Nanobody recognition of the glutathione-dependent formaldehyde-activating protein GFA

The target is GFA from Alphaproteobacteria: MKSPMTGGCLCGAVRYEASGQPAMQGVCHCRNCQKQAGTAFSMIVGVPEAAVTVSGTPATYIDHGESGNEVRREFCATCGSPLFSKVAAMPGMVFIKAGTLDDTSGFAPAFQVWAKSRQDWIDLGAVPAFDTNPG

The starting design is a nanobody: EVQLLESGGGEVQPGGSLRLSCAASGFTIGIAIMSWYRQAPGKQREWVSVIWLNDVTGYAESVKGRFTISRDNAKNTLYLQMSSLRAEDTAVYYCAKVLWSGDLHFDAYWGQGTLVTVKP

Backbone model:
Amino acid sequence: MKSPMTGGCLCGAVRYEASGQPAMQGVCHCRNCQKQAGTAFSMIVGVPEAAVTVSGTPATYIDHGESGNEVRREFCATCGSPLFSKVAAMPGMVFIKAGTLDDTSGFAPAFQVWAKSRQDWIDLGAVPAFDTNPG
Amino acid sequence: EVQLLESGGGEVQPGGSLRLSCAASGFTIGIAIMSWYRQAPGKQREWVSVIWLNDVTGYAESVKGRFTISRDNAKNTLYLQMSSLRAEDTAVYYCAKVLWSGDLHFDAYWGQGTLVTVKP
């Protein structure tokens, strides 16, 4: 990935910059990710929150995981672009929607999760796949 | 049943080194997402480091270059090698098995923690 990573929403009202390299890059096929992203799967890049600078103010949808942990889904209130997820179970991490990066050429997912919900036409090749979660 | 048992904490002088260990049972550490967190007294728990399935590692900026996360799959054990320790590194350190399921479903199994004290 280019450093710093830059990106933002469709309309430009919310922009971000993340220093360093991502802690993780992954794909999720779960149905909630499909709905939230409006795509066949979600592509995410995990970075430390301290490494991210944001201009503009995203809107927030408060969701809960299967364990009851809060998940904060941040998106542009003007154009609807989903941008960030922040999970109470992983404080200090921000999960960026990789499609909002200015330069997407370096995205290289290390794994795919919730493959049991993968749409049949999707094939990510040799990327390690897990039916639900790793481990 | 998932269990995580941290050890290796203790008192150390500034600039010193410690290696924390986390013995895992009930799952195979080599195919899990593993992380270290820490909590100083009166502070929120903060992320320190993560190791992903392909041994891709990440570090909080405050520890980058000083701490190294690793694992020994044969011993089913996660490590945190800490060097150039500072007073601000004083905290209870927690090992975590991360239950990541895309951006919707995060949870963790936590260890009991091990105390690291860096003396002035």
């Amino acid at each position: 990935m280019k450093s710093p990573m830059t990106g933002g929403c469709l309309c430009g009202a919310v922009r971000y910059e993340a220093s360093g390299q991502p802690a993780m890059q992954g794909v999720c096929h779960c149905r909630n990710c499909q709905k939230q992203a409006g795509t066949a799967f979600s592509m995410i890049v995990g970075v430390p929150e301290a490494a991210v600078t944001v201009s503009g103010t995203p809107a927030t949808y408060i969701d809960h995981g299967e364990s009851g942990n809060e998940v904060r889904r941040e998106f542009c209130a003007t154009c609807g672009s989903p941008l960030f997820s922040k999970v109470a179970a992983m404080p200090g991490m921000v999960f960026i929607k990789a499609g909002t990066l200015d330069d997407t050429s370096g995205f290289a997912p290390a794994f795919q999760v919730w493959a049991k919900s993968r749409q049949d036409w999707i094939d990510l090749g040799a990327v390690p796949a897990f039916d639900t979660n790793p481990g | 049943e998932v269990q995580l048992l941290e050890s290796g904490g203790g008192e150390v002088q500034p600039g010193g080194s410690l290696r924390l260990s986390c013995a895992a049972s009930g799952f195979t550490i080599g195919i899990a997402i593993m992380s270290w967190y820490r909590q100083a007294p009166g502070k929120q728990r903060e992320w320190v480091s993560v190791i992903w399935l392909n041994d891709v590692t990440g570090y909080a900026e405050s520890v980058k270059g000083r701490f190294t996360i690793s694992r020994d799959n044969a011993k089913n054990t996660l490590y945190l090698q800490m060097s150039s320790l500072r007073a601000e590194d004083t905290a209870v350190y927690y090992c975590a098995k991360v239950l990541w399921s895309g951006d919707l479903h995060f949870d963790a199994y936590w260890g009991q923690g091990t105390l690291v004290t860096v003396k002035p």

Nothing here is measured in a laboratory: the structures are predicted, and each effect is judged from the computed interface. Residues are numbered sequentially along each chain, not by an antibody scheme.

The starting design meets GFA with all three binding loops. In CDR3, Trp100 lies against the target's Met24, Ile44, Phe111 and Val113, Phe106 covers its Val87, Met90 and Phe95, and Asp103 forms a salt bridge with its Arg73. Trp52 and Leu53 of CDR2 adjoin target Phe111, while Ile31 of CDR1 reaches GFA's terminal Gly135. The framework also takes part, through Tyr37 and Trp47.

1. The CDR3 mutations S101T and A108F are together predicted to improve binding. Position 101 trades a backbone hydrogen bond to target Asn133 for a light contact with Trp114, while the new phenyl ring rests on target Ala89, which alanine hardly reached. Binder His105 also gains a hydrogen bond to the backbone of target Gly65. Fuller nonpolar contact may help, though neither mutation is isolated. This mutant becomes the current lead.

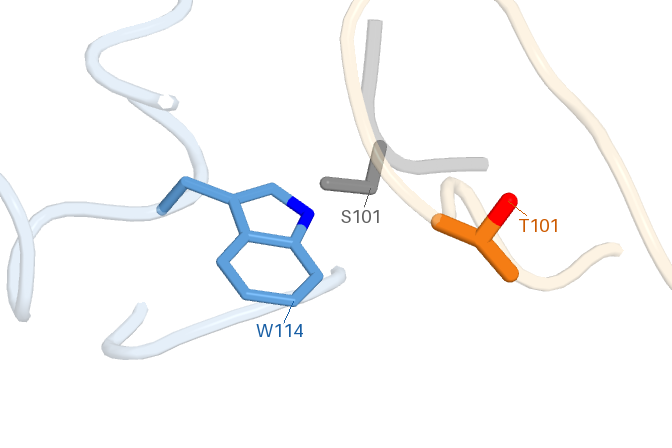
S101T beside target Trp114, with the old binder laid onto the new pose, the old side chain gray, the new one orange and the target residue blue. Only one of the repeated predictions is pictured each time, with dashes for its possible hydrogen bonds; a bond that most other predictions lack is treated as absent in the text.

2. Combining W100P, T101P and F106L in CDR3 is predicted to impair binding severely. In the current lead, Trp100 covers a hydrophobic patch and hydrogen-bonds through its backbone to target Trp114, and Phe106 lies on target Val87 and Met90. The mutant cannot be placed reliably, plausibly because it loses two aromatic side chains while consecutive prolines constrain the loop.

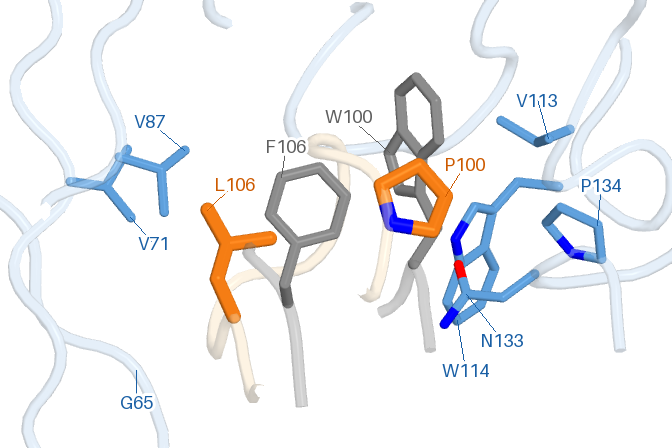
W100P and F106L, with target residues including Val87, Val113 and Trp114.

3. W52L, in CDR2, comes out far behind the current lead in the prediction. Tryptophan spans the target's Met24, Met90 and Phe95, whereas leucine yields no dependable model of the complex. Since both are hydrophobic, the breadth of the indole ring is probably what matters.

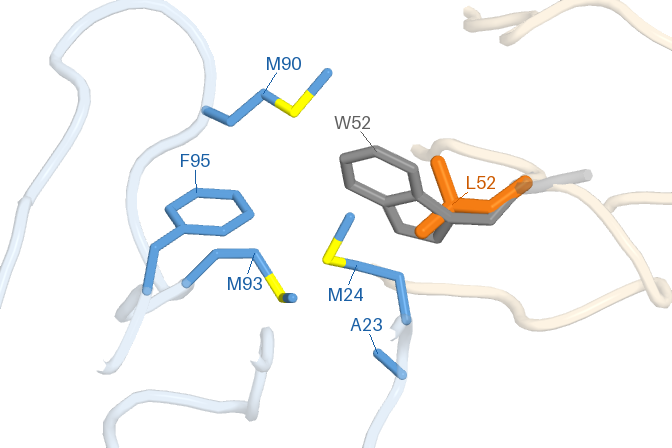
W52L laid onto the earlier design's pose, near target Met24, Met90 and Phe95.

4. G102N leaves predicted binding essentially unchanged. This CDR3 glycine skims target Cys30 and Trp114, and asparagine adds only glancing contacts with Asn32 and Arg73. A modest polar side chain seems to fit without contributing, and it is not kept.

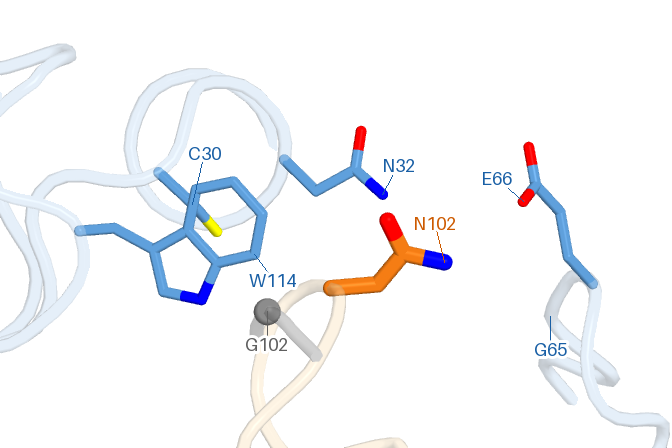
G102N near target Cys30, Asn32 and Trp114.

5. The pairing of I31A in CDR1 and V98I in CDR3 comes out level with the current lead in the prediction. Alanine gives up packing against target Gly135 but keeps the hydrogen bond between their backbones, which needs no particular side chain. Isoleucine, like valine, only grazes target Met90 and Asn133. Neither mutation is carried forward.

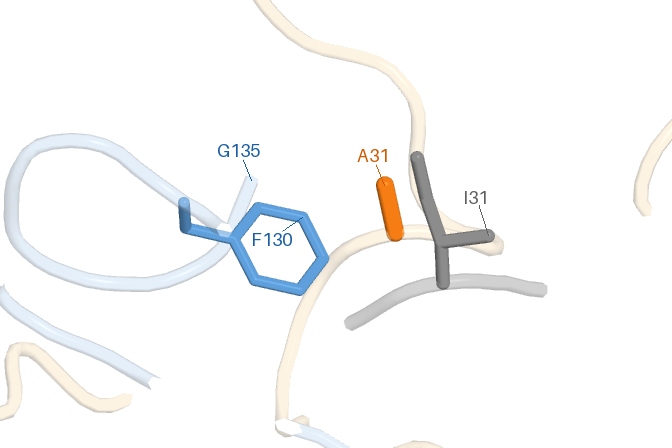
I31A beside target Phe130 and Gly135.

6. I31P, L53P and D103N, one in each loop, come out ahead in the prediction and form the new lead. Both prolines add contact with target Phe130, although Pro31, lacking an amide hydrogen, loses the backbone bond to Gly135. Binder Asn103 replaces the salt bridge to target Arg73 with a hydrogen bond, bonds to the backbone of target Asn32, and removes a negative charge near target Asp63. Stiffer loops or reduced repulsion could contribute, but this mutant cannot separate them.

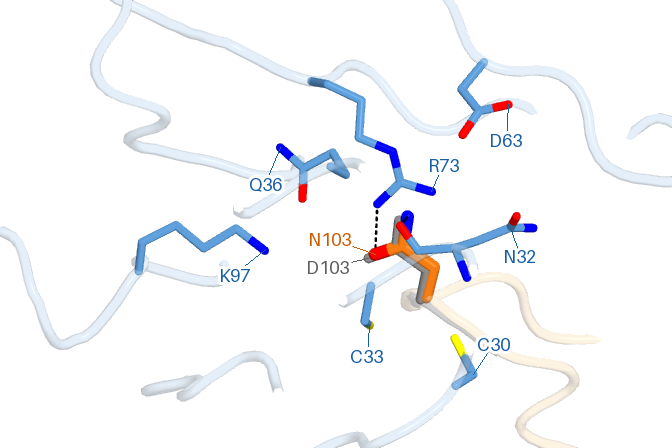
D103N among target Asn32, Cys33, Asp63 and Arg73.

7. A mutant carrying P31Q, G102L and F108G falls far behind in the prediction. It removes the CDR1 proline lying on target Phe130 and Gly135 and the CDR3 ring on target Ala89, while adding bulk near target Cys30 and Trp114. No trustworthy arrangement emerges, so lost packing and crowding both remain possible causes.

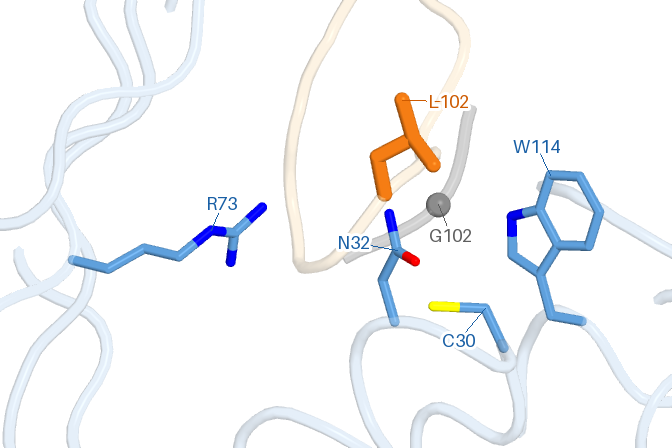
G102L near target Cys30, Asn32, Arg73 and Trp114.

8. L104T with D107I, both in CDR3, is predicted to impair binding greatly. In the current lead, Leu104 sits against target Ile44 and Phe95, and Asp107 brushes target Ser67 and Asn69. The mutant's placement is uncertain, but each mutation looks mismatched: a shorter, polar residue at a hydrophobic site, and a hydrophobic residue at a polar one.

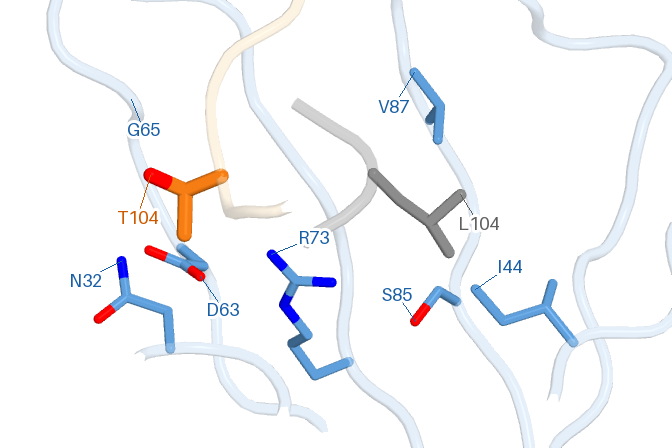
L104T laid onto the earlier design's pose, with target Ile44, Arg73 and Val87 among those drawn.

9. D107G alone comes out behind in the prediction. The light contacts with target Ser67 and Asn69 vanish, and binder His105 loses its packing against target His64. The aspartate may offer a useful polar match or help maintain the shape of CDR3, which flexible glycine would loosen.

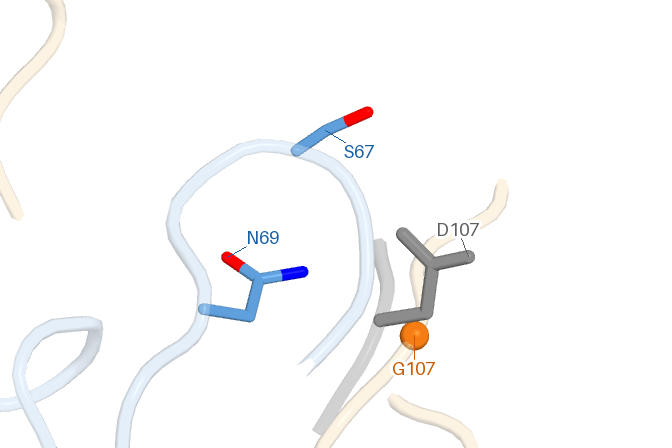
D107G beside target Ser67 and Asn69.

10. T101K is predicted to improve binding and joins the current lead. Lysine, like threonine, makes only marginal contact with target Trp114, and no new interaction appears elsewhere. The contacts do not explain this CDR3 gain.

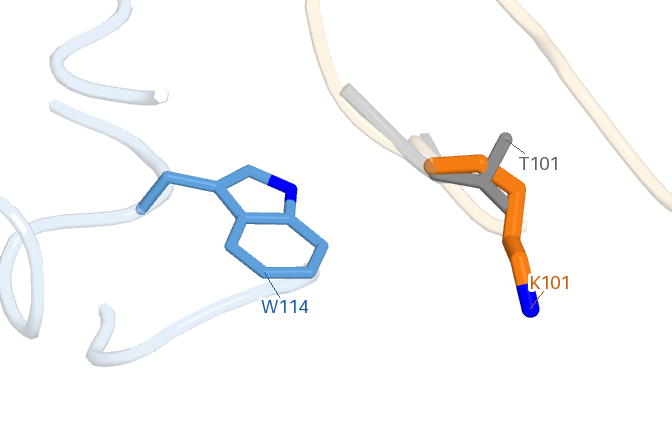
T101K beside target Trp114.

11. Together, G58P in CDR2 and G102M in CDR3 are predicted to impair binding. Both enlarge their own contacts, proline with target Ala23 and Met93, methionine with target Cys30, Asn32 and Trp114. However, binder Val98 and Leu104 lose their packing against target Met90 and Ile44, respectively. Added bulk at either site may unseat existing hydrophobic contacts.

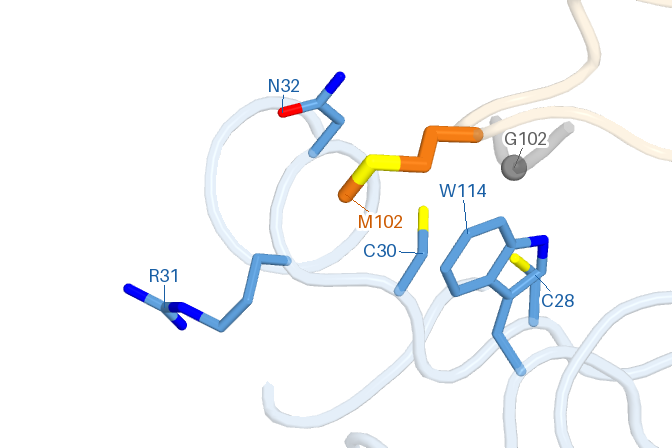
G102M near target Cys30, Asn32 and Trp114.

12. With W100L and D107Y in CDR3, the mutant comes out far behind in the prediction. Leucine retains target Val113 and makes backbone hydrogen bonds, but no longer reaches Met24, Ile44 or Phe111. Tyrosine finds no stable partner where aspartate skimmed target Ser67. The uncovered hydrophobic patch is a likely cause, although removing Asp107 is also unfavorable in mutant 9.

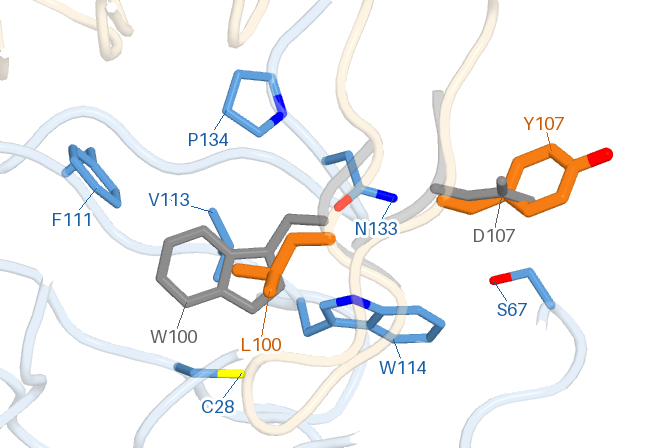
W100L and D107Y, with target residues including Ser67, Phe111, Val113 and Trp114.

13. The CDR2 reversion P53L, combined with K101R in CDR3, is predicted to impair binding sharply. Leucine keeps proline's contacts with target Phe111 and Pro134 and adds Phe130, while arginine stays, like lysine, at the fringe of target Trp114. Binder Pro31 loses its contact with target Phe130, as does binder Asn54 with target Ala110. These small shifts do not clearly account for so large a drop.

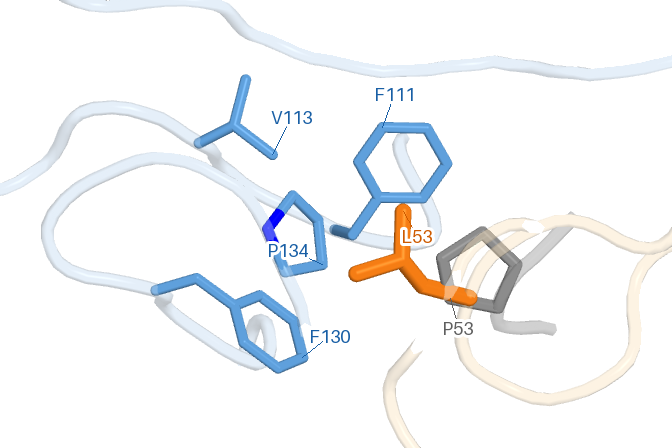
P53L among target Phe111, Val113, Phe130 and Pro134.

14. V56G, in CDR2, comes out ahead in the prediction and is carried forward. Glycine surrenders most of valine's contact with target Ala23, but binder Trp52 now settles against that alanine, leaving target Phe111, and binder Asn54 hydrogen-bonds to the alanine's backbone. Removing a side chain apparently lets its neighbors fit more closely.

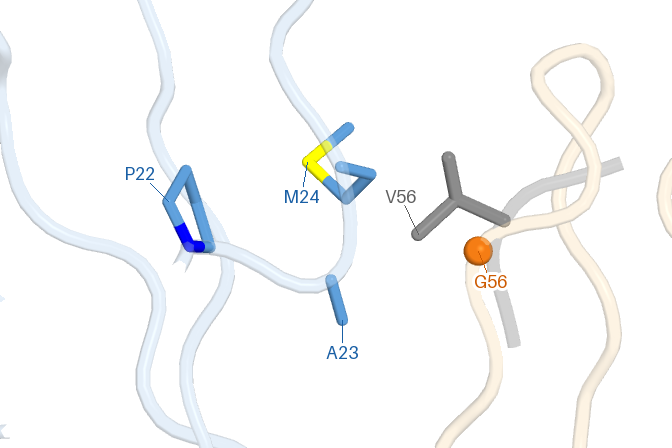
V56G beside target Pro22, Ala23 and Met24.

15. Introducing G56W in CDR2 and G102Y in CDR3 puts the mutant far behind in the prediction. Tryptophan spreads over target Ala23, Met24, Gln25 and Ala110, and tyrosine over target Cys30, Asn32 and Trp114. Yet binder Trp52 and Asn54 lose their hold on Ala23, and binder Val98 its packing against target Met90. As in mutant 11, large replacements for glycine seem to displace more useful contacts.

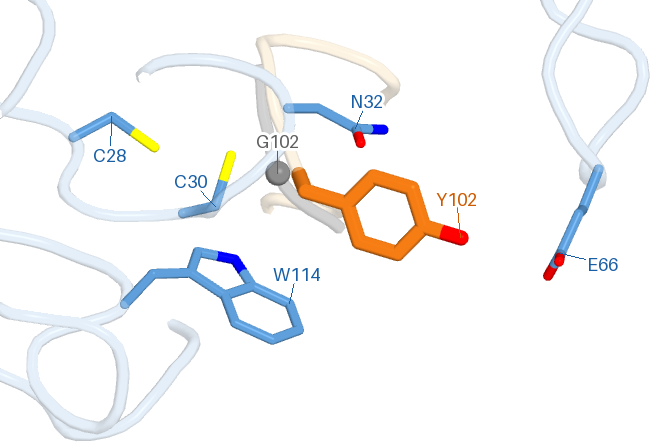
G102Y near target Cys30, Asn32 and Trp114.

16. The CDR3 reversion N103D makes no appreciable difference to predicted binding and is not kept. Aspartate restores both the salt bridge with target Arg73 and the like charge near target Asp63, effects that may offset each other. This suggests that the gain in mutant 6 owes more to one or both prolines, though the surrounding sequence now differs.

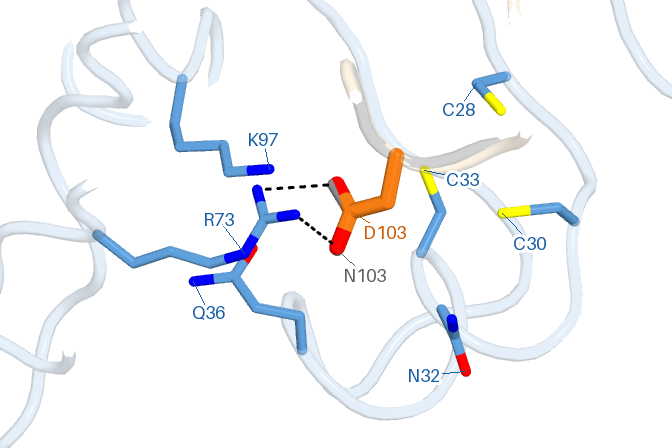
N103D among target Asn32, Cys33 and Arg73.

The best design overall is mutant 14: EVQLLESGGGEVQPGGSLRLSCAASGFTIGPAIMSWYRQAPGKQREWVSVIWPNDGTGYAESVKGRFTISRDNAKNTLYLQMSSLRAEDTAVYYCAKVLWKGNLHFDFYWGQGTLVTVKP

It differs from the start by I31P, L53P, V56G, S101K, D103N and A108F, and comes out far ahead of it in the prediction, with a confidently modelled interface.

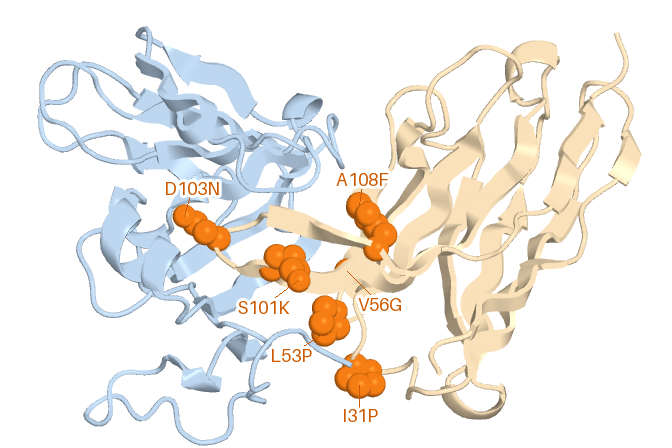
The final complex, with GFA pale blue, the nanobody pale orange and the side chains that differ from the start as orange spheres.

Against GFA, the predictions favor a broad hydrophobic center built on two binder tryptophans: Trp52 against the target's Met24, Met90 and Phe95, and Trp100 against its Met24, Ile44, Phe111 and Val113. Binder Leu104, Phe106 and Phe108 extend this surface toward target Val87 and Ala89, with framework Trp47 alongside. Of these, only Trp52 is tested by a single mutation.

Around that center, the favored binder has prolines at 31 and 53, supported only in combination, glycine at 56, lysine at 101 and aspartate at 107. Either asparagine or aspartate at 103 suits target Arg73, which also hydrogen-bonds to binder His105. The predictions argue against shrinking the central aromatic residues, replacing Asp107, or putting bulky side chains at binder positions 56 and 102, although that last warning rests on combined mutations. Extra contact at the edge appears to be a poor trade when it disturbs the fit of neighboring residues.